Engineer: The target is SdhE, an FAD assembly factor from Gammaproteobacteria. Its site spans the helices near the N-terminus and an adjoining loop.

Target sequence: MSDITQYNRLFWHSRRGMLELDLLLLPFLEEVYRDLPAEDQKRYEQLLTCEDTDMFEWFMQRSQPKDPELRRIVELIIKHAGPV

Starting minibinder, 94 residues: SLLLKKLVKKLNGQTNPEIIKKEIIKFSVDLVKEKYGINISESDVEIDGLDFKPSYLDVLVEIDTDEGLIYVFPRFKIENGIIVYPYVEIAFYN

Co-folded model of the target and the binder:
């Protein structure tokens, strides 16, 4: 699968239908994902299999993932989004 | 756009995935011609993903043309079988 094909499939999976999630996931995919180590890329792909409501609570920092792999990638996304 | 409004009318109340795919393919041919002036056939259009639920329809379309690769991302929020929020993104790589 070409890099363009992979990116567009990830874009399709990253679009969630909650605006709050789209505003976090899509900029991260566009600006960060490609430069991540392979392990963190796999963590992002794992994150996309999670429920929207779980991700929303994690990104709002109302809870943490129990899985350390998910905690890692959630932290990277929050760091990219910044405090504002 | 007129193309998107036409598509929405054809998809309202539709539950058959094969009909949905056919209408998305026809729409994609027309959209690519309208936006880029590129003539393609329906056989050039590939539905790479289709997620159809009672509350939404989300589609991944790939089009390989002599001018480059085109992706179309139709998304429709659905309430009681009626599309209430149609949204389409398109990307062109040449």
């Amino acid at each position: 699968m070409s890099d363009i094909t992979q990116y567009n499939r990830l874009f399709w999976h990253s679009r969630r239908g909650m605006l709050e999630l789209d505003l976090l996931l899509l900029p991260f995919l566009e600006e960060v994902y490609r430069d991540l180590p392979a392990e963190d890329q796999k963590r992002y792909e794992q994150l996309l299999t999670c429920e929207d409501t779980d991700m929303f609570e994690w990104f709002m920092q109302r809870s943490q993932p129990k899985d350390p792999e998910l905690r890692r990638i959630v932290e990277l996304i929050i760091k990219h989004a910044g405090p504002v | 756009s007129l193309l998107l409004k036409k598509l929405v009318k054809k998809l309202n109340g539709q539950t058959n995935p094969e009909i949905i795919k056919k209408e998305i393919i026809k729409f994609s041919v027309d959209l690519v011609k309208e936006k880029y002036g590129i003539n393609i056939s329906e056989s050039d259009v590939e539905i790479d993903g289709l997620d159809f639920k009672p509350s939404y329809l989300d589609v991944l379309v790939e089009i390989d043309t002599d001018e480059g690769l085109i992706y179309v991302f139709p998304r429709f929020k659905i309430e009681n079988g009626i599309i209430v929020y149609p949204y389409v993104e398109i990307a062109f790589y040449n």

Analyst: The binder faces that site with four strands. All structures and outcomes here are computed, with no measurements behind them. Each round is compared with the reference, the best design so far.

Engineer: Binder Asp58 forms a salt bridge with target Arg15. Can D58R out-bind the start in the predictions?

Analyst: No, it falls short, with no reliable placement on the target. An acid becoming a base beside Arg15, with nothing to compensate, probably causes repulsion.

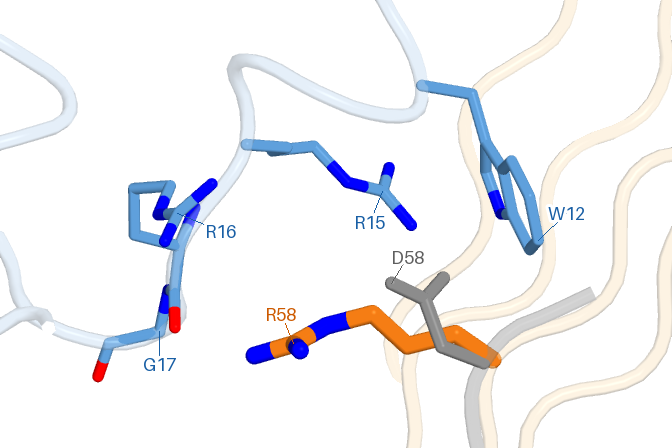
D58R overlaid on the reference pose, with the old side chain gray, the new one orange, and target Trp12 and Arg15 blue. Dashes in these pictures mark polar contacts in a single prediction; a bond that most other predictions lack is treated as absent in the text.

Engineer: Binder Asp48 has a backbone hydrogen bond to target Arg9. Is predicted binding gained or reduced with D48A?

Analyst: Gained, so this becomes the reference. Ala48 makes no lasting contact, but binder Glu62 now pairs with Arg9, and binder Tyr71 rests against target Thr5. Removing one acid may free Arg9 for a better-placed one.

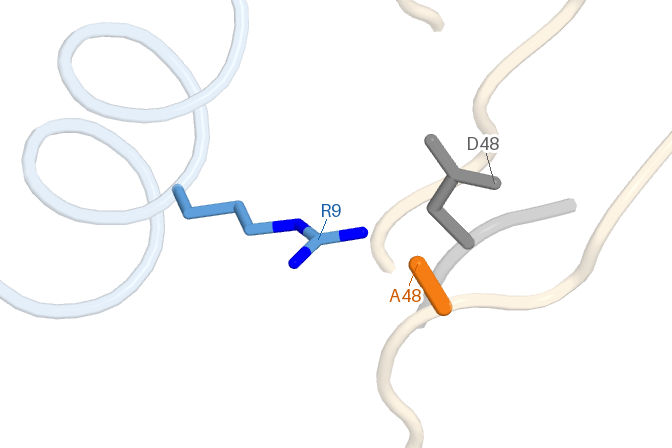
D48A beside target Arg9.

Engineer: Binder Leu50 grazes target Trp12, and Glu62 has that salt bridge. Is L50F/E62G predicted to bind more strongly?

Analyst: No, it appears to bind far more weakly, and its position is uncertain. Losing the bridge could explain that, though the bulkier Phe50 may contribute.

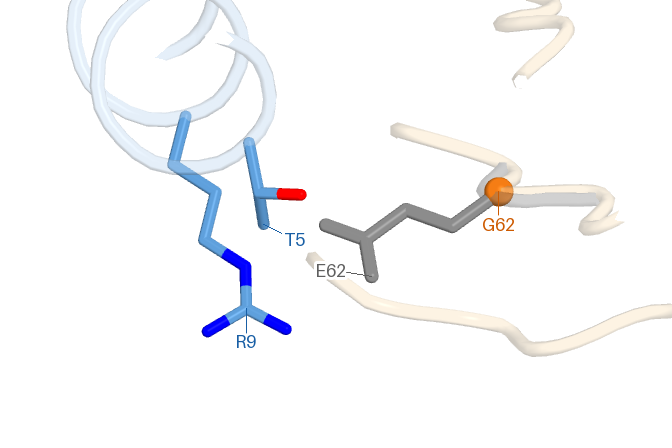
E62G overlaid on the reference pose, near target Thr5 and Arg9.

Engineer: Binder Phe73, on strand 3, lies against target Asn8, Phe11 and Trp12. Does F73I bind more tightly in the model?

Analyst: No, predicted binding is much weaker. Ile73 only brushes Trp12, and the binder shifts, gaining contacts at target Arg9 and Thr5 while losing others at Trp12 and Ile4. A branched side chain apparently cannot replace the broad ring.

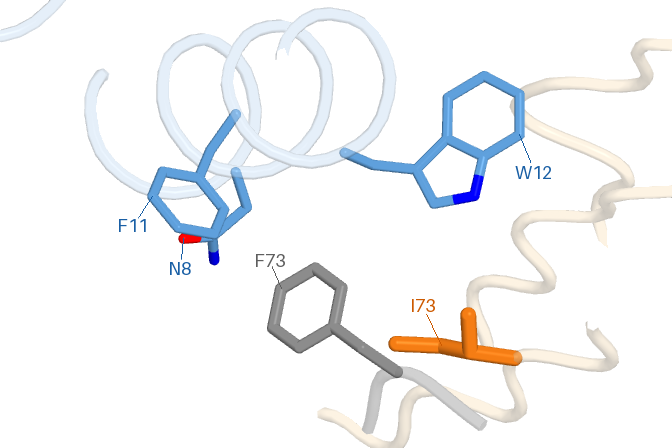
F73I with target Asn8, Phe11 and Trp12.

Engineer: Binder Asp51 touches target Trp12, while binder Leu60 touches both Trp12 and Arg9. Can D51T/L60K out-bind the reference?

Analyst: No, it is predicted to fall far short, and no dependable complex emerges. Lys60 would put positive charge beside Arg9, but its effect cannot be separated from that of Thr51.

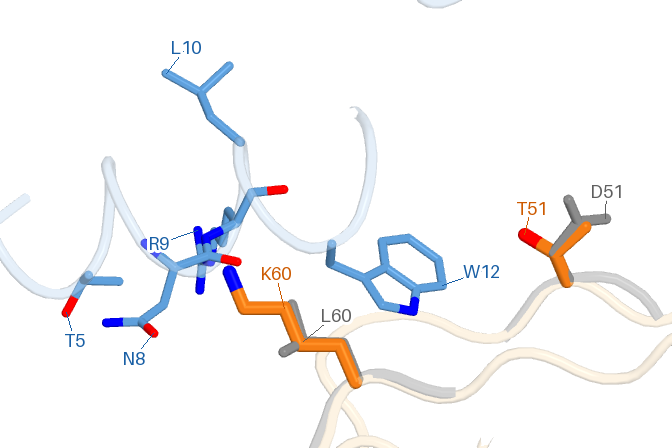
D51T/L60K overlaid on the reference pose, near target Arg9 and Trp12.

Engineer: Binder Gly49, on strand 1, just reaches target Trp12. Is modelled binding gained or reduced with G49A?

Analyst: Reduced. Ala49 sits against Trp12, but binder Asp58 loses its hydrogen bond there, and binder Arg75 and Tyr87 lose contacts with target Arg15. The added methyl may nudge its neighbours out of place.

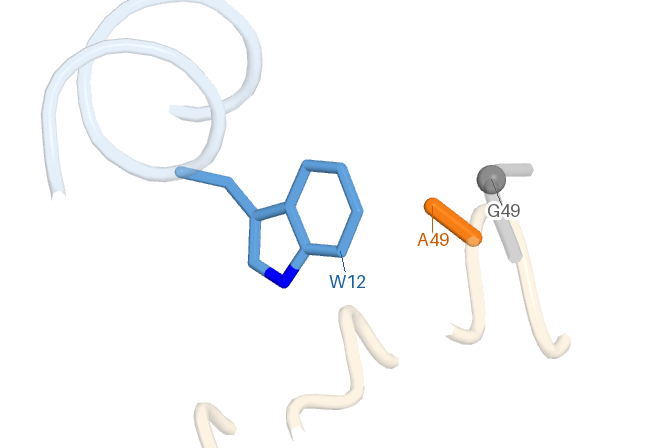
G49A beside target Trp12.

Engineer: Back to binder Phe73 and its patch of target Asn8, Phe11 and Trp12. Is F73K predicted to bind more strongly?

Analyst: No, it appears far weaker, without a trustworthy binding mode. A flexible, charged chain probably suits this largely aromatic patch poorly.

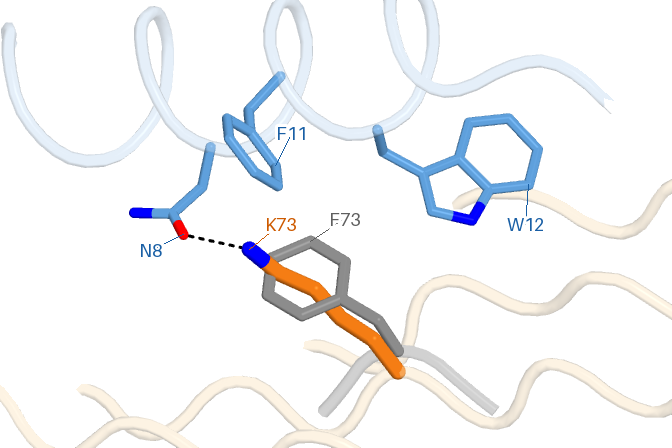
F73K with target Asn8, Phe11 and Trp12.

Engineer: Binder Tyr93, on strand 4, covers target Ile4 and Asn8 and hydrogen-bonds to the latter. Does Y93R bind more tightly?

Analyst: No, computed binding is much weaker, and the placement is unresolved. Arginine can donate hydrogen bonds, but likely lacks the nonpolar face for Ile4.

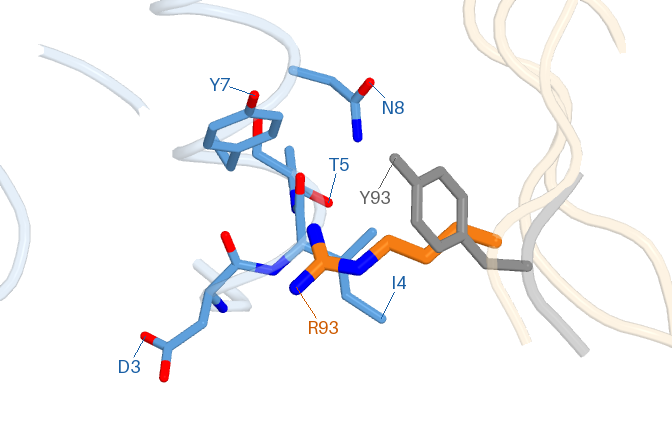
Y93R overlaid on the reference pose, near target Ile4 and Asn8.

Engineer: Y93L puts a nonpolar residue where that tyrosine meets Ile4 and Asn8. Can it out-bind the reference?

Analyst: No, it falls far short in the prediction, again with no settled position. Hydrophobicity alone seems insufficient, so the ring, the hydroxyl or both may matter.

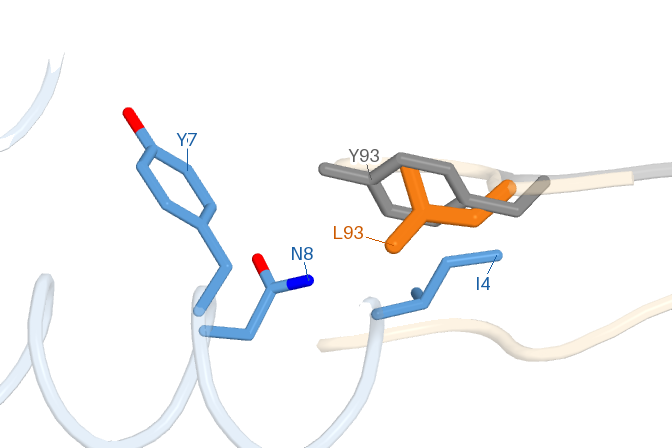
Y93L overlaid on the reference pose, near target Ile4, Tyr7 and Asn8.

Engineer: Binder Tyr71 contacts target Ile4, Thr5 and Asn8, with a hydrogen bond to Thr5. Is predicted binding gained or reduced with Y71F?

Analyst: Gained, and the substitution is kept. Phe71 retains the packing without the hydrogen bond, and binder Leu69 now reaches Ile4, although binder Arg75 and Tyr87 lose contacts with target Arg15. The ring may settle better without its hydroxyl.

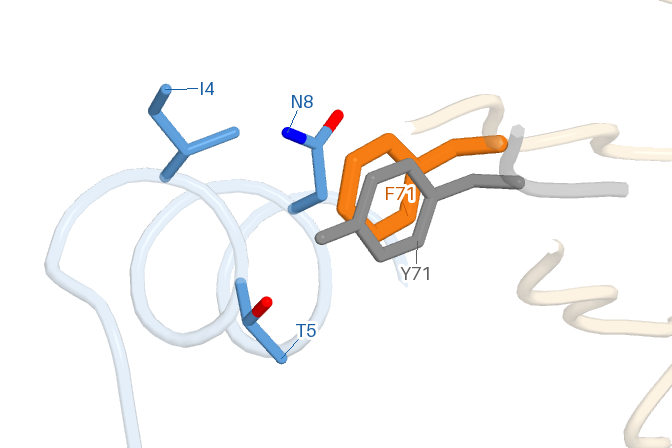
Y71F with target Ile4, Thr5 and Asn8.

Engineer: Binder Asp58 touches and hydrogen-bonds to target Trp12 and bridges to Arg15, while binder Tyr87 now has no stable contact. Is D58R/Y87D predicted to bind more strongly?

Analyst: Yes, it appears to, and both substitutions carry forward. Arg58 lies along Trp12 and hydrogen-bonds to the backbones of Trp12 and Arg15. Asp87 forms a salt bridge with Arg15, which binder Glu89 also leans against. Since D58R alone hurts the starting design, the relocated acid plausibly makes Arg58 acceptable, though the reference has also changed elsewhere.

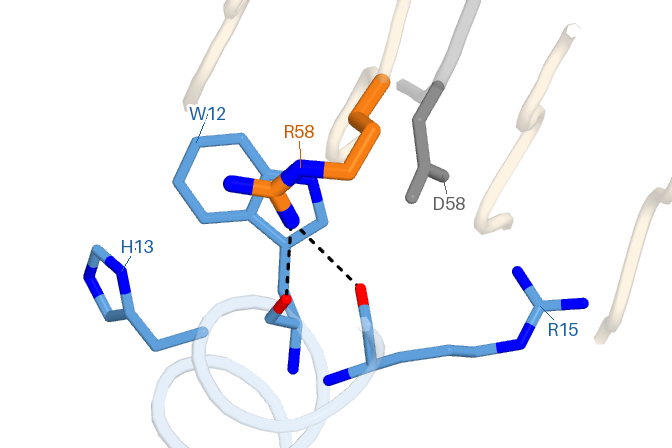
D58R with target Trp12, His13 and Arg15.

Engineer: Binder Phe71 meets target Ile4, Thr5 and Asn8, and binder Asp87 pairs with target Arg15. Does F71Q/D87N bind more tightly?

Analyst: No, expected binding is much weaker, with no convincing arrangement. The ring and the negative charge disappear together, so either loss could be responsible.

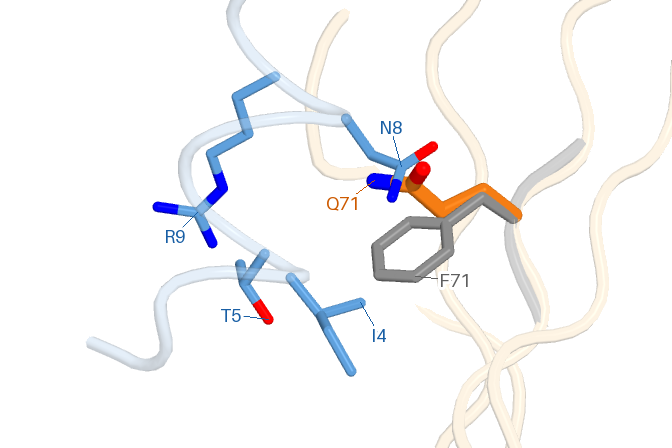
F71Q overlaid on the reference pose, near target Ile4, Thr5 and Asn8.

Engineer: Binder Val59, on strand 2, hydrogen-bonds through its backbone to target Trp12. Can V59W out-bind the reference in the model?

Analyst: No, it falls short. Trp59 keeps the same bond, so the contacts do not explain the decline.

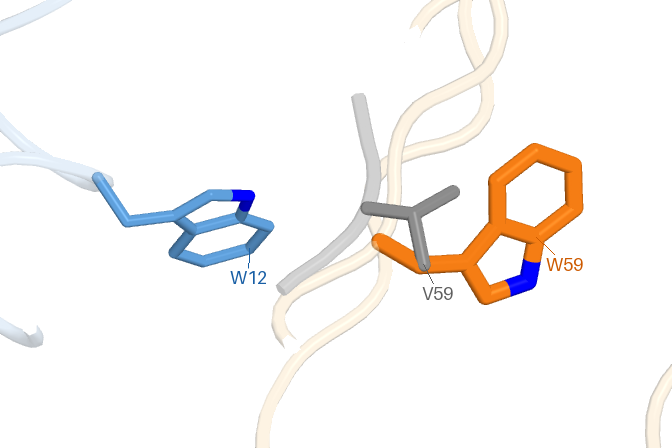
V59W beside target Trp12.

Engineer: Binder Lys77, on strand 3, has no persistent target contact. Is computed binding gained or reduced with K77I?

Analyst: Gained, making this the reference. Ile77 nestles against target Gly17 and Leu19, probably extending the interface over nonpolar surface that suits lysine poorly.

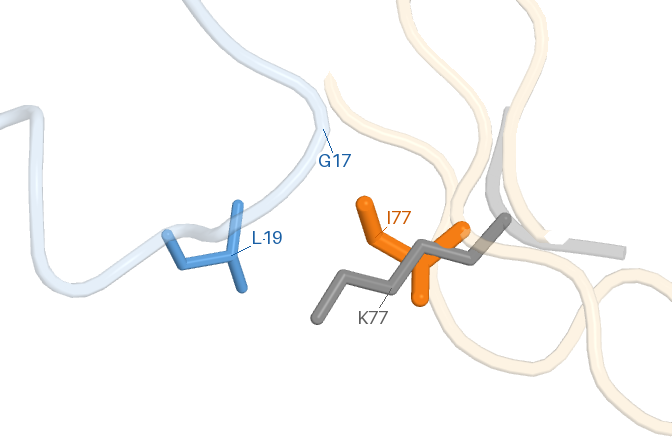
K77I with target Gly17 and Leu19.

Engineer: Binder Leu50 skims target Trp12, and binder Tyr93 engages target Ile4 and Asn8. Is L50E/Y93M predicted to bind more strongly?

Analyst: No, it appears far weaker, even though binder Glu89 gains contact with target Phe11. Glu50 still only skims Trp12, while Met93 keeps Ile4 but loses Asn8. That fits the other Tyr93 replacements, although the new charge at 50 may also cost something.

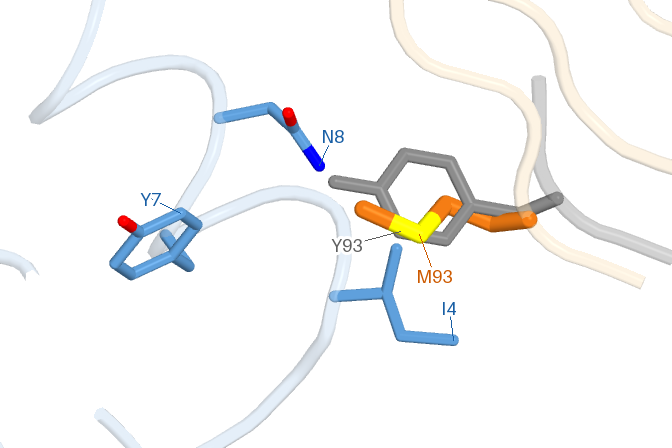
Y93M with target Ile4, Tyr7 and Asn8.

Engineer: Binder Arg58 bonds to the target backbone at Trp12 and Arg15 and lies against Trp12 and Arg16. Binder Ile77 covers target Gly17 and Leu19. Does R58I/I77A bind more tightly?

Analyst: No, modelled binding is much weaker. Ile58 touches Arg16 and has a backbone hydrogen bond to Trp12, but none to Arg15. Ala77 makes no consistent contact, binder Val59 loses its bond to Trp12, and binder Glu89 no longer leans on Arg15. Lost hydrogen bonding and lost packing may both contribute.

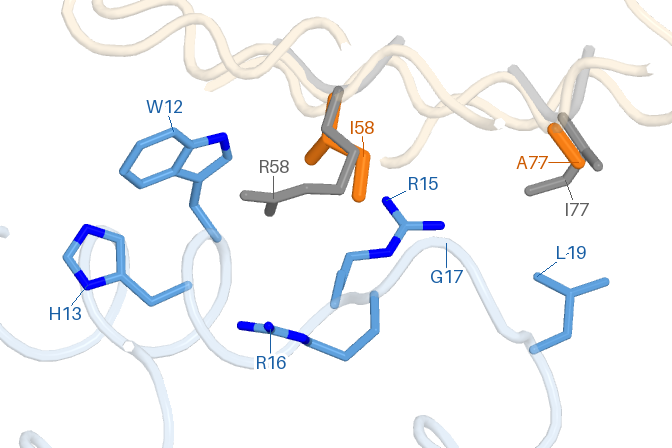
R58I/I77A with target Trp12, Arg15, Arg16, Gly17 and Leu19.

Engineer: Which design comes out best overall?

Analyst: The one carrying D48A/D58R/Y71F/K77I/Y87D. It is predicted to bind far better than the start, with a confidently modelled interface.

Final sequence: SLLLKKLVKKLNGQTNPEIIKKEIIKFSVDLVKEKYGINISESDVEIAGLDFKPSYLRVLVEIDTDEGLIFVFPRFIIENGIIVYPDVEIAFYN

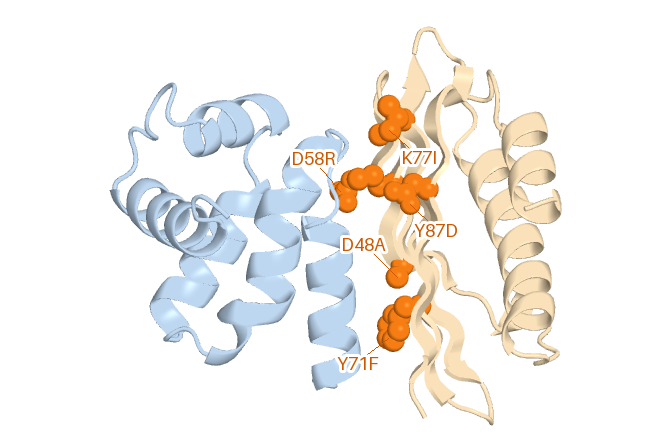
The final complex, with the target pale blue, the binder pale orange, and side chains that differ from the start as orange spheres.

Engineer: So what does this target want from a binder?

Analyst: The predictions favor aromatic rings against the target's helical stretch from Ile4 to Trp12: phenylalanine at binder positions 71 and 73, and tyrosine at 93. At the target's Arg15 loop, they favor binder Arg58 for backbone hydrogen bonds together with Asp87 for charge pairing, plus a nonpolar Ile77 over target Gly17 and Leu19. Near target Arg9, they favor alanine over aspartate at binder position 48, with Leu60 and Glu62 retained, though those two are only changed alongside other substitutions.

They disfavor removing the binder's rings at 73 or 93, enlarging Gly49 or Val59, and introducing Arg58 without a replacement acid for target Arg15.